# Design review: a nanobody against a LysR-family regulator

The nanobody covers a helix and the neighboring loops and strand of a gammaproteobacterial LysR-family transcriptional regulator, the H-NS-dependent flhD regulator. This surface mixes charged and polar side chains with an exposed phenylalanine.

Target sequence: MDTELLKTFLEVSRTRHFGRAAESLYLTQSAVSFRIRQLENQLGVNLFTRHRNNIRLTAAGEKLLPYAETLMSTWQARPQGGGAYLTT

Starting nanobody: ELQLVESGGGLVQAGGSLTVSCAASGFTFSDYEMHWSRQAPGKERELVATIDTGGETNYADTVKGRFTISRDNAKNTLYLQMNSLKPEDTAMYYCARRDPESEKGNYWGQGTQVTVSG

Modelled complex:
Amino acid sequence: MDTELLKTFLEVSRTRHFGRAAESLYLTQSAVSFRIRQLENQLGVNLFTRHRNNIRLTAAGEKLLPYAETLMSTWQARPQGGGAYLTT
Amino acid sequence: ELQLVESGGGLVQAGGSLTVSCAASGFTFSDYEMHWSRQAPGKERELVATIDTGGETNYADTVKGRFTISRDNAKNTLYLQMNSLKPEDTAMYYCARRDPESEKGNYWGQGTQVTVSG
């Protein structure tokens, strides 16, 4: 799972707005929207729906949210020095 | 019955242009976000371009500036205009419909082959 896709998912989930997520991530709105659709394609389910111009999490999105938070927290807490494959 | 039928694929030289189409039936076309995806042999399916119900478009970085997605709601047709084609654009191109009110993912067409030689 690409961590950039999960980070984007978390920010859209927090803001409930693709444009605000884009501002926070220093991305264009098209990049944010595209990442969410990529993630949905990979999972085979929609993570957000649009209801009267409001963005809402689907049930799958709600289930993914705590796992994405845990994975991102674990990623940030990873010990230094584990990367034998670092290239300059 | 719900159908998405892609057409317009073929062989084109590098640097050339091609437009593929997707004829939609069995649903209210204007109510749905549509997209194009592509899959080359031995590779994962790649999202190429999206267009929402209001006509707002988004593109993969690999095609931005070269490809244009559009829709004609009166004709129930989705288009992908591809310019400055490269050999790496060679793939099966799939039309898909995203249901904004369902947890189901996309409904996919059967695809149209685009081959870029050169």

Numbering is sequential along each chain and follows no antibody scheme. All structures and outcomes are computational, so each verdict reflects a predicted interface rather than a laboratory measurement.

At the start, binder E33 in CDR1 forms a salt bridge with target R37, and framework L47 rests against target F34, R37 and Q38. CDR3 gathers around target N46. Each trial makes replacements in the current lead, initially this nanobody.

## CDR1 and CDR3 at target R37 and N46

Trial 1 combines E33W, E56T and E103L, and predicted binding is much weaker. In the current lead, E33 pairs with target R37, E103 contacts target N46 and T58, and E56 has no steady partner. The variant cannot be placed reliably. Removing the salt bridge is a plausible cause, though no replacement is isolated.

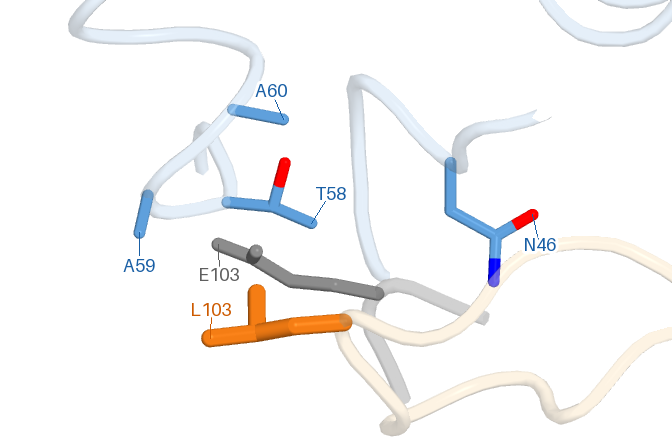
E103L is shown near target N46, T58, A59 and A60, with the old side chain gray, the new one orange and the target blue. Here and below, any dashes link polar atoms that lie close in one sampled model; only those that persist from model to model count as bonds in the text.

Trial 2, R98Q with E103M, ranks lower. Binder R98 sits close to the like charge of target R37, but also makes a salt bridge with target E40. Glutamine would remove both repulsion and attraction. With the variant's position uncertain, its effect cannot be separated from that of methionine.

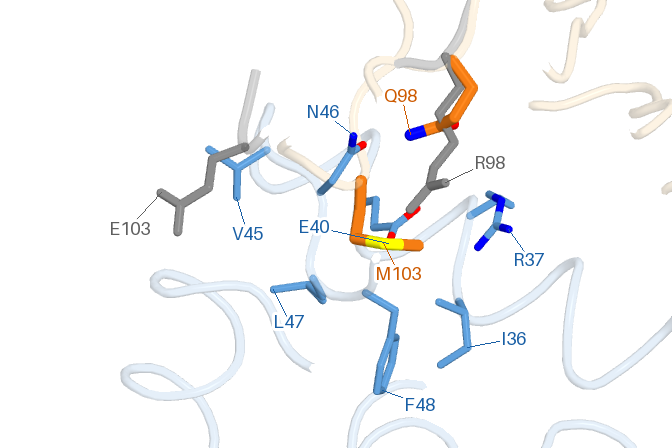
R98Q and E103M are overlaid on the earlier pose near target R37, E40 and N46.

In trial 3, E33K and D99E are expected to reduce affinity sharply. No dependable complex emerges. Lysine would face target R37 with a like charge, while the longer glutamate might disturb the backbone hydrogen bond from binder position 99 to target N46.

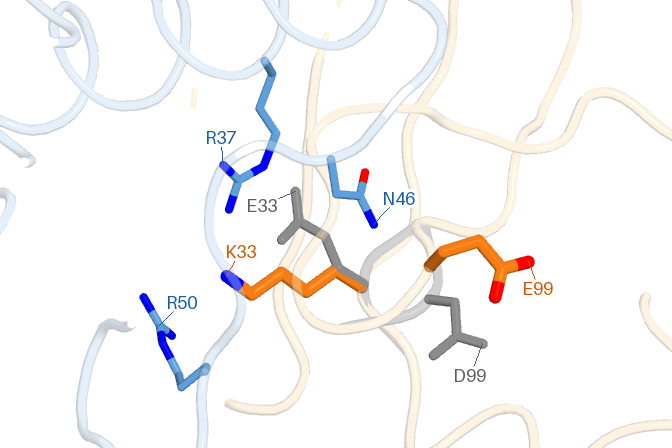
E33K and D99E are overlaid on the earlier pose near target R37, N46 and R50.

Trial 4 introduces E33Y, R98T and S102Y, and ranks lower. These replacements remove the side chains that pair with target R37 and E40, and enlarge a residue whose backbone bonds to target N46. The new contacts are too uncertain to interpret.

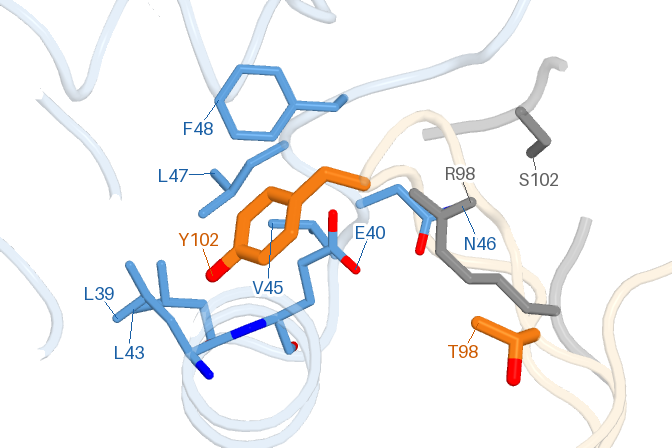
R98T and S102Y are overlaid on the earlier pose near target E40, N46 and F48.

## The target's N46 loop and the CDR2 edge

With D99P and S102I in trial 5, predicted binding is essentially unchanged. Proline keeps the backbone hydrogen bond to target N46 and adds packing against target G44 and V45, while binder N58 gains a hydrogen bond to target S30. Isoleucine loses the backbone bond that serine makes to target N46. Gains and losses may cancel, and the starting design remains the current lead.

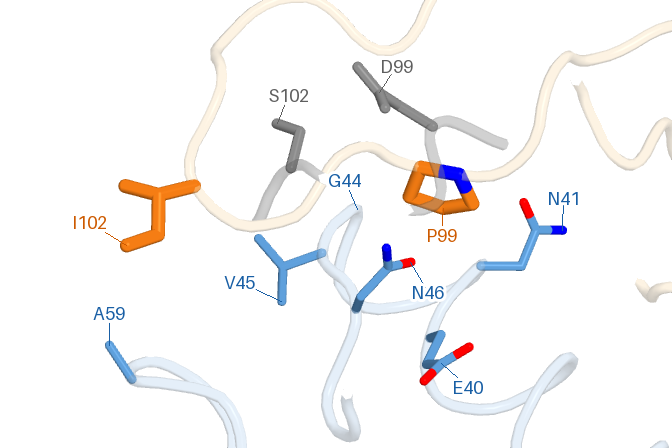
D99P and S102I appear near target G44, V45 and N46, with the old binder overlaid on the new pose.

Trial 6, N58Q with K104T, ranks about the same. Glutamine turns a glancing contact with target S30 into packing against S30 and F34, while binder position 104 stays peripheral. The added contact brings no evident net benefit, and neither replacement is kept.

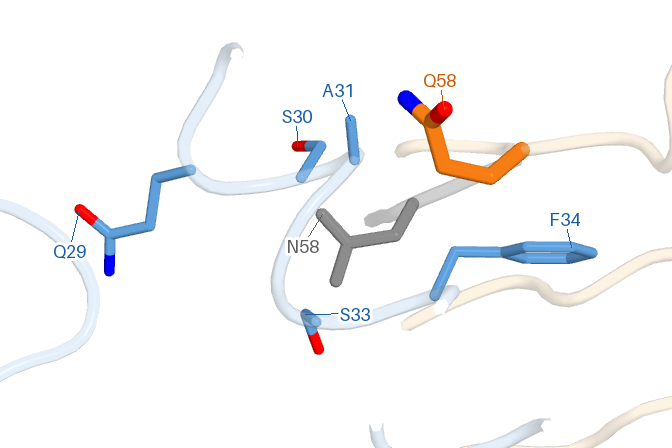
N58Q is shown beside target S30 and F34.

Trial 7 pairs D99N with N106D and is expected to enhance affinity. Binder position 99 retains its backbone bond to target N46, and position 106 merely shifts from grazing target N41 to grazing N46. The pair relocates a negative charge within CDR3, but the contacts do not explain the gain. Both replacements enter the current lead.

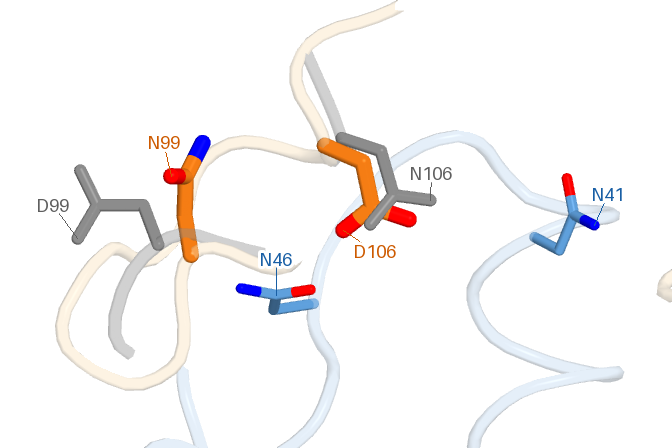
D99N and N106D are shown with target N41 and N46.

After N58H and E103T in trial 8, predicted binding is far weaker. In the current lead, N58 lies against target F34, while E103 pairs backbones with target N46, touches T58 and hydrogen-bonds to the backbone of A59. Short, branched threonine may not support that arrangement, but the variant has no trustworthy placement and histidine could also contribute.

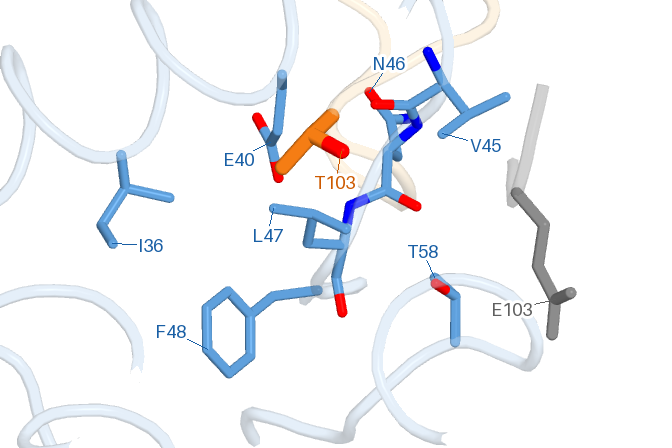
E103T is overlaid on the earlier pose near target N46 and T58.

Trial 9, Y59G with S102F, ranks lower. Binder position 59 only brushes target F34 before and after. F102 loses serine's backbone bond to target N46, and binder E103 loses its backbone pairing there too. Since trial 5 tolerates the first loss, the second may matter more, although glycine could also loosen CDR2.

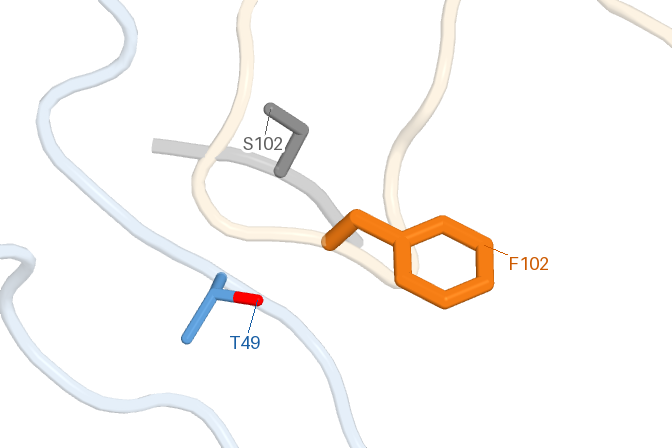
S102F is shown beside target T49.

## The end of the target helix and its surroundings

Trial 10 makes S102E and D106F, and predicted binding is stronger. Glutamate preserves the backbone bond to target N46. Where aspartate hardly reaches the target, phenylalanine lies across target E40, N41, G44 and V45. Binder H35 gains packing against target R37 and L47 gains a backbone bond to target Q38, while E103 trades target T58 for a bond to the backbone of target A60.

An aromatic ring can cover backbone and the nonpolar parts of polar side chains, which may explain the gain, although F106 is not tested alone. Both replacements carry forward.

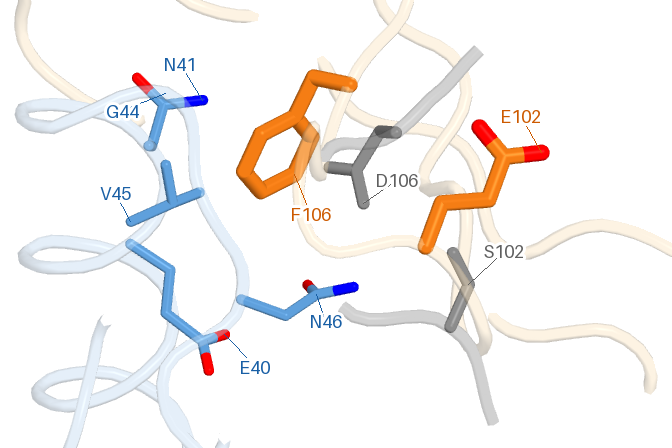
S102E and D106F are shown with target E40, N41, G44, V45 and N46.

In trial 11, E33Q and F106T are expected to reduce affinity greatly. The binding geometry becomes uncertain. Glutamine lacks the charge for a salt bridge with target R37, and threonine is probably too small to cover the patch beneath binder F106.

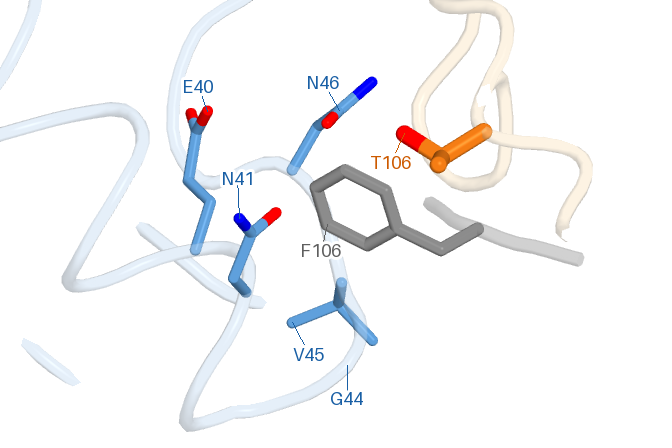
F106T is shown near target E40, N41, G44 and V45.

Trial 12, E33W with G105L, ranks far lower. Tryptophan removes the acidic partner of target R37, and leucine adds bulk where glycine skims target G44 and N46. Lost charge pairing or crowding could be responsible, but there is no reliable structure to distinguish them.

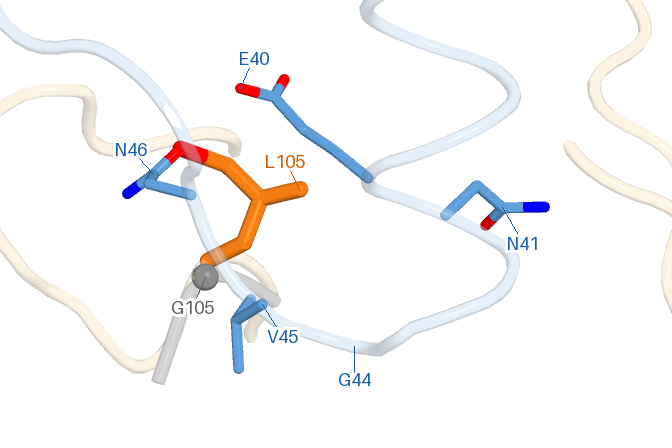
G105L is shown near target G44, V45 and N46.

Trial 13 combines N58F and E103L, giving much weaker predicted binding. Both original residues hydrogen-bond to target backbone, N58 at target S30 and E103 at target A60. Hydrophobic side chains cannot make such bonds, which may be why the variant finds no well-defined position.

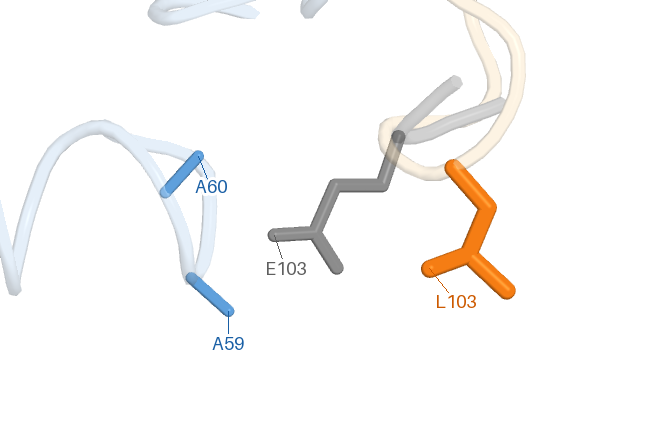
E103L is shown beside target A59 and A60.

## Between target R37 and the R50 strand

Trial 14 brings N58D, R98Y and P100E, which together are expected to enhance affinity. D58 hydrogen-bonds to target S30 and stays against target F34. Y98 removes a positive charge beside target R37 and hydrogen-bonds to both R37 and E40. Where proline makes only faint contact, E100 forms a salt bridge with target R37 and pairs backbones with target R50.

Better charge matching is a likely contributor, and replacing proline also frees a backbone NH. The individual shares are unknown, and all three replacements join the current lead.

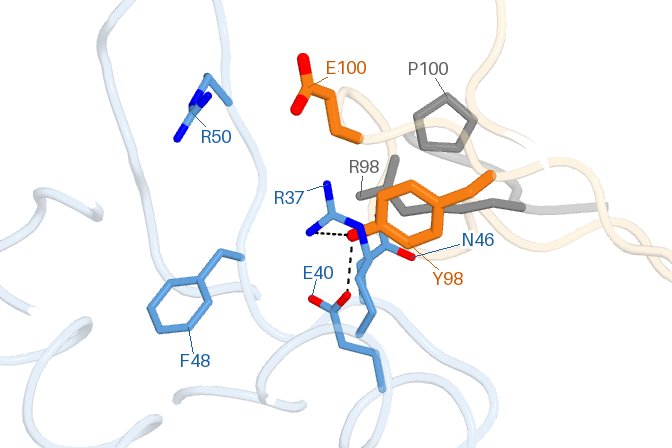
R98Y and P100E are shown with target R37, E40, N46 and R50.

With E100Y and E101S in trial 15, predicted binding is weaker. Tyrosine keeps the backbone pairing and packing with target R50 but loses the salt bridge to target R37. Serine gives up close contact with target H51, and binder L47 loses its bond to target Q38. Backbone pairing alone appears insufficient in this stretch.

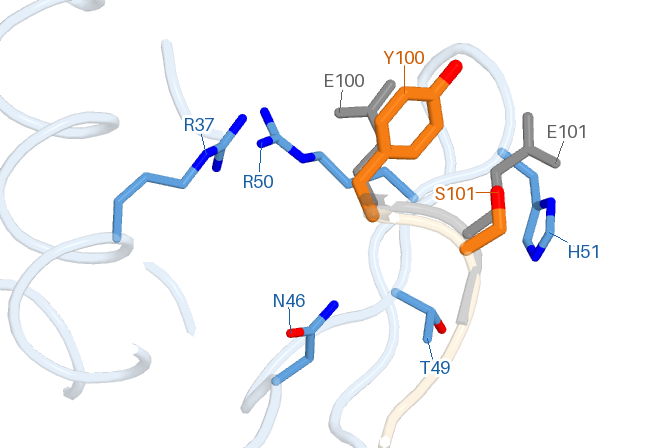
E100Y and E101S are shown with target R37, R50 and H51.

Trial 16, Y98W with N99S, ranks much lower. Serine keeps the backbone bond to target N46. Tryptophan contacts target E40, N46 and R50 but no longer engages R37. Binder E100 also loses its salt bridge, and E102 its bond to target N46, suggesting that the larger ring shifts the surrounding network.

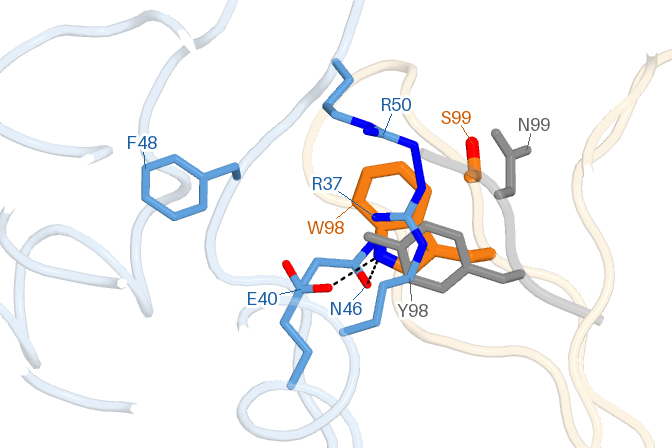
Y98W and N99S are shown with target R37, E40, N46 and R50.

In trial 17, Y98E and F106T are expected to reduce affinity severely. The variant has no credible placement. Glutamate would put a negative charge near target E40, and the pair removes two rings that pack against the target.

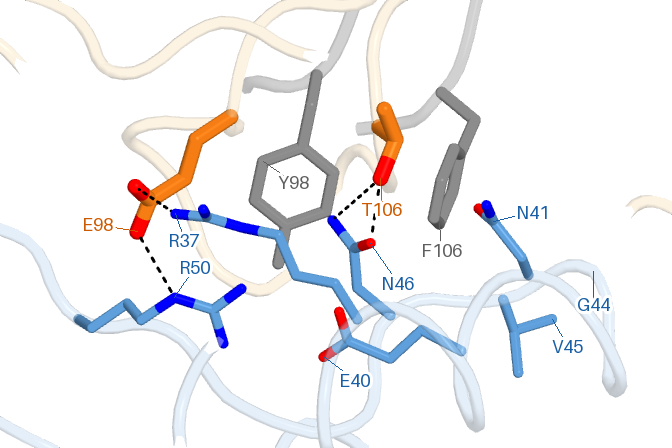
Y98E and F106T are shown with target R37, E40, N41 and G44.

## The whole interface

The best design comes from trial 14 and ranks far higher than the start, with a moderately confident predicted interface. Relative to the starting nanobody, it carries N58D, R98Y, D99N, P100E, S102E and N106F.

Final nanobody: ELQLVESGGGLVQAGGSLTVSCAASGFTFSDYEMHWSRQAPGKERELVATIDTGGETDYADTVKGRFTISRDNAKNTLYLQMNSLKPEDTAMYYCARYNEEEEKGFYWGQGTQVTVSG

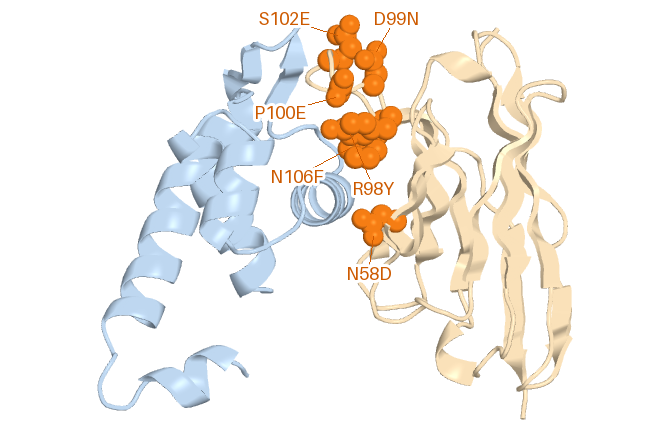
The final complex shows the target in pale blue and the binder in pale orange, with changed side chains as orange spheres.

The predictions favor surrounding target R37 with acidic side chains at binder positions 33 and 100, plus a tyrosine at 98 that reaches both target R37 and E40. They also favor phenylalanine at binder position 106, over the end of the target helix, and a CDR3 backbone that holds target N46 through positions 99, 102, 103 and 105. Binder L47 supplies hydrophobic packing along the helix, and a polar aspartate, asparagine or glutamine suits position 58 beside target S30 and F34.

They disfavor replacing binder E33 or E103, shrinking F106, placing tryptophan or glutamate at 98, and adding rings at 58 or 102. Because every trial changes several residues, these preferences are inferences from combinations.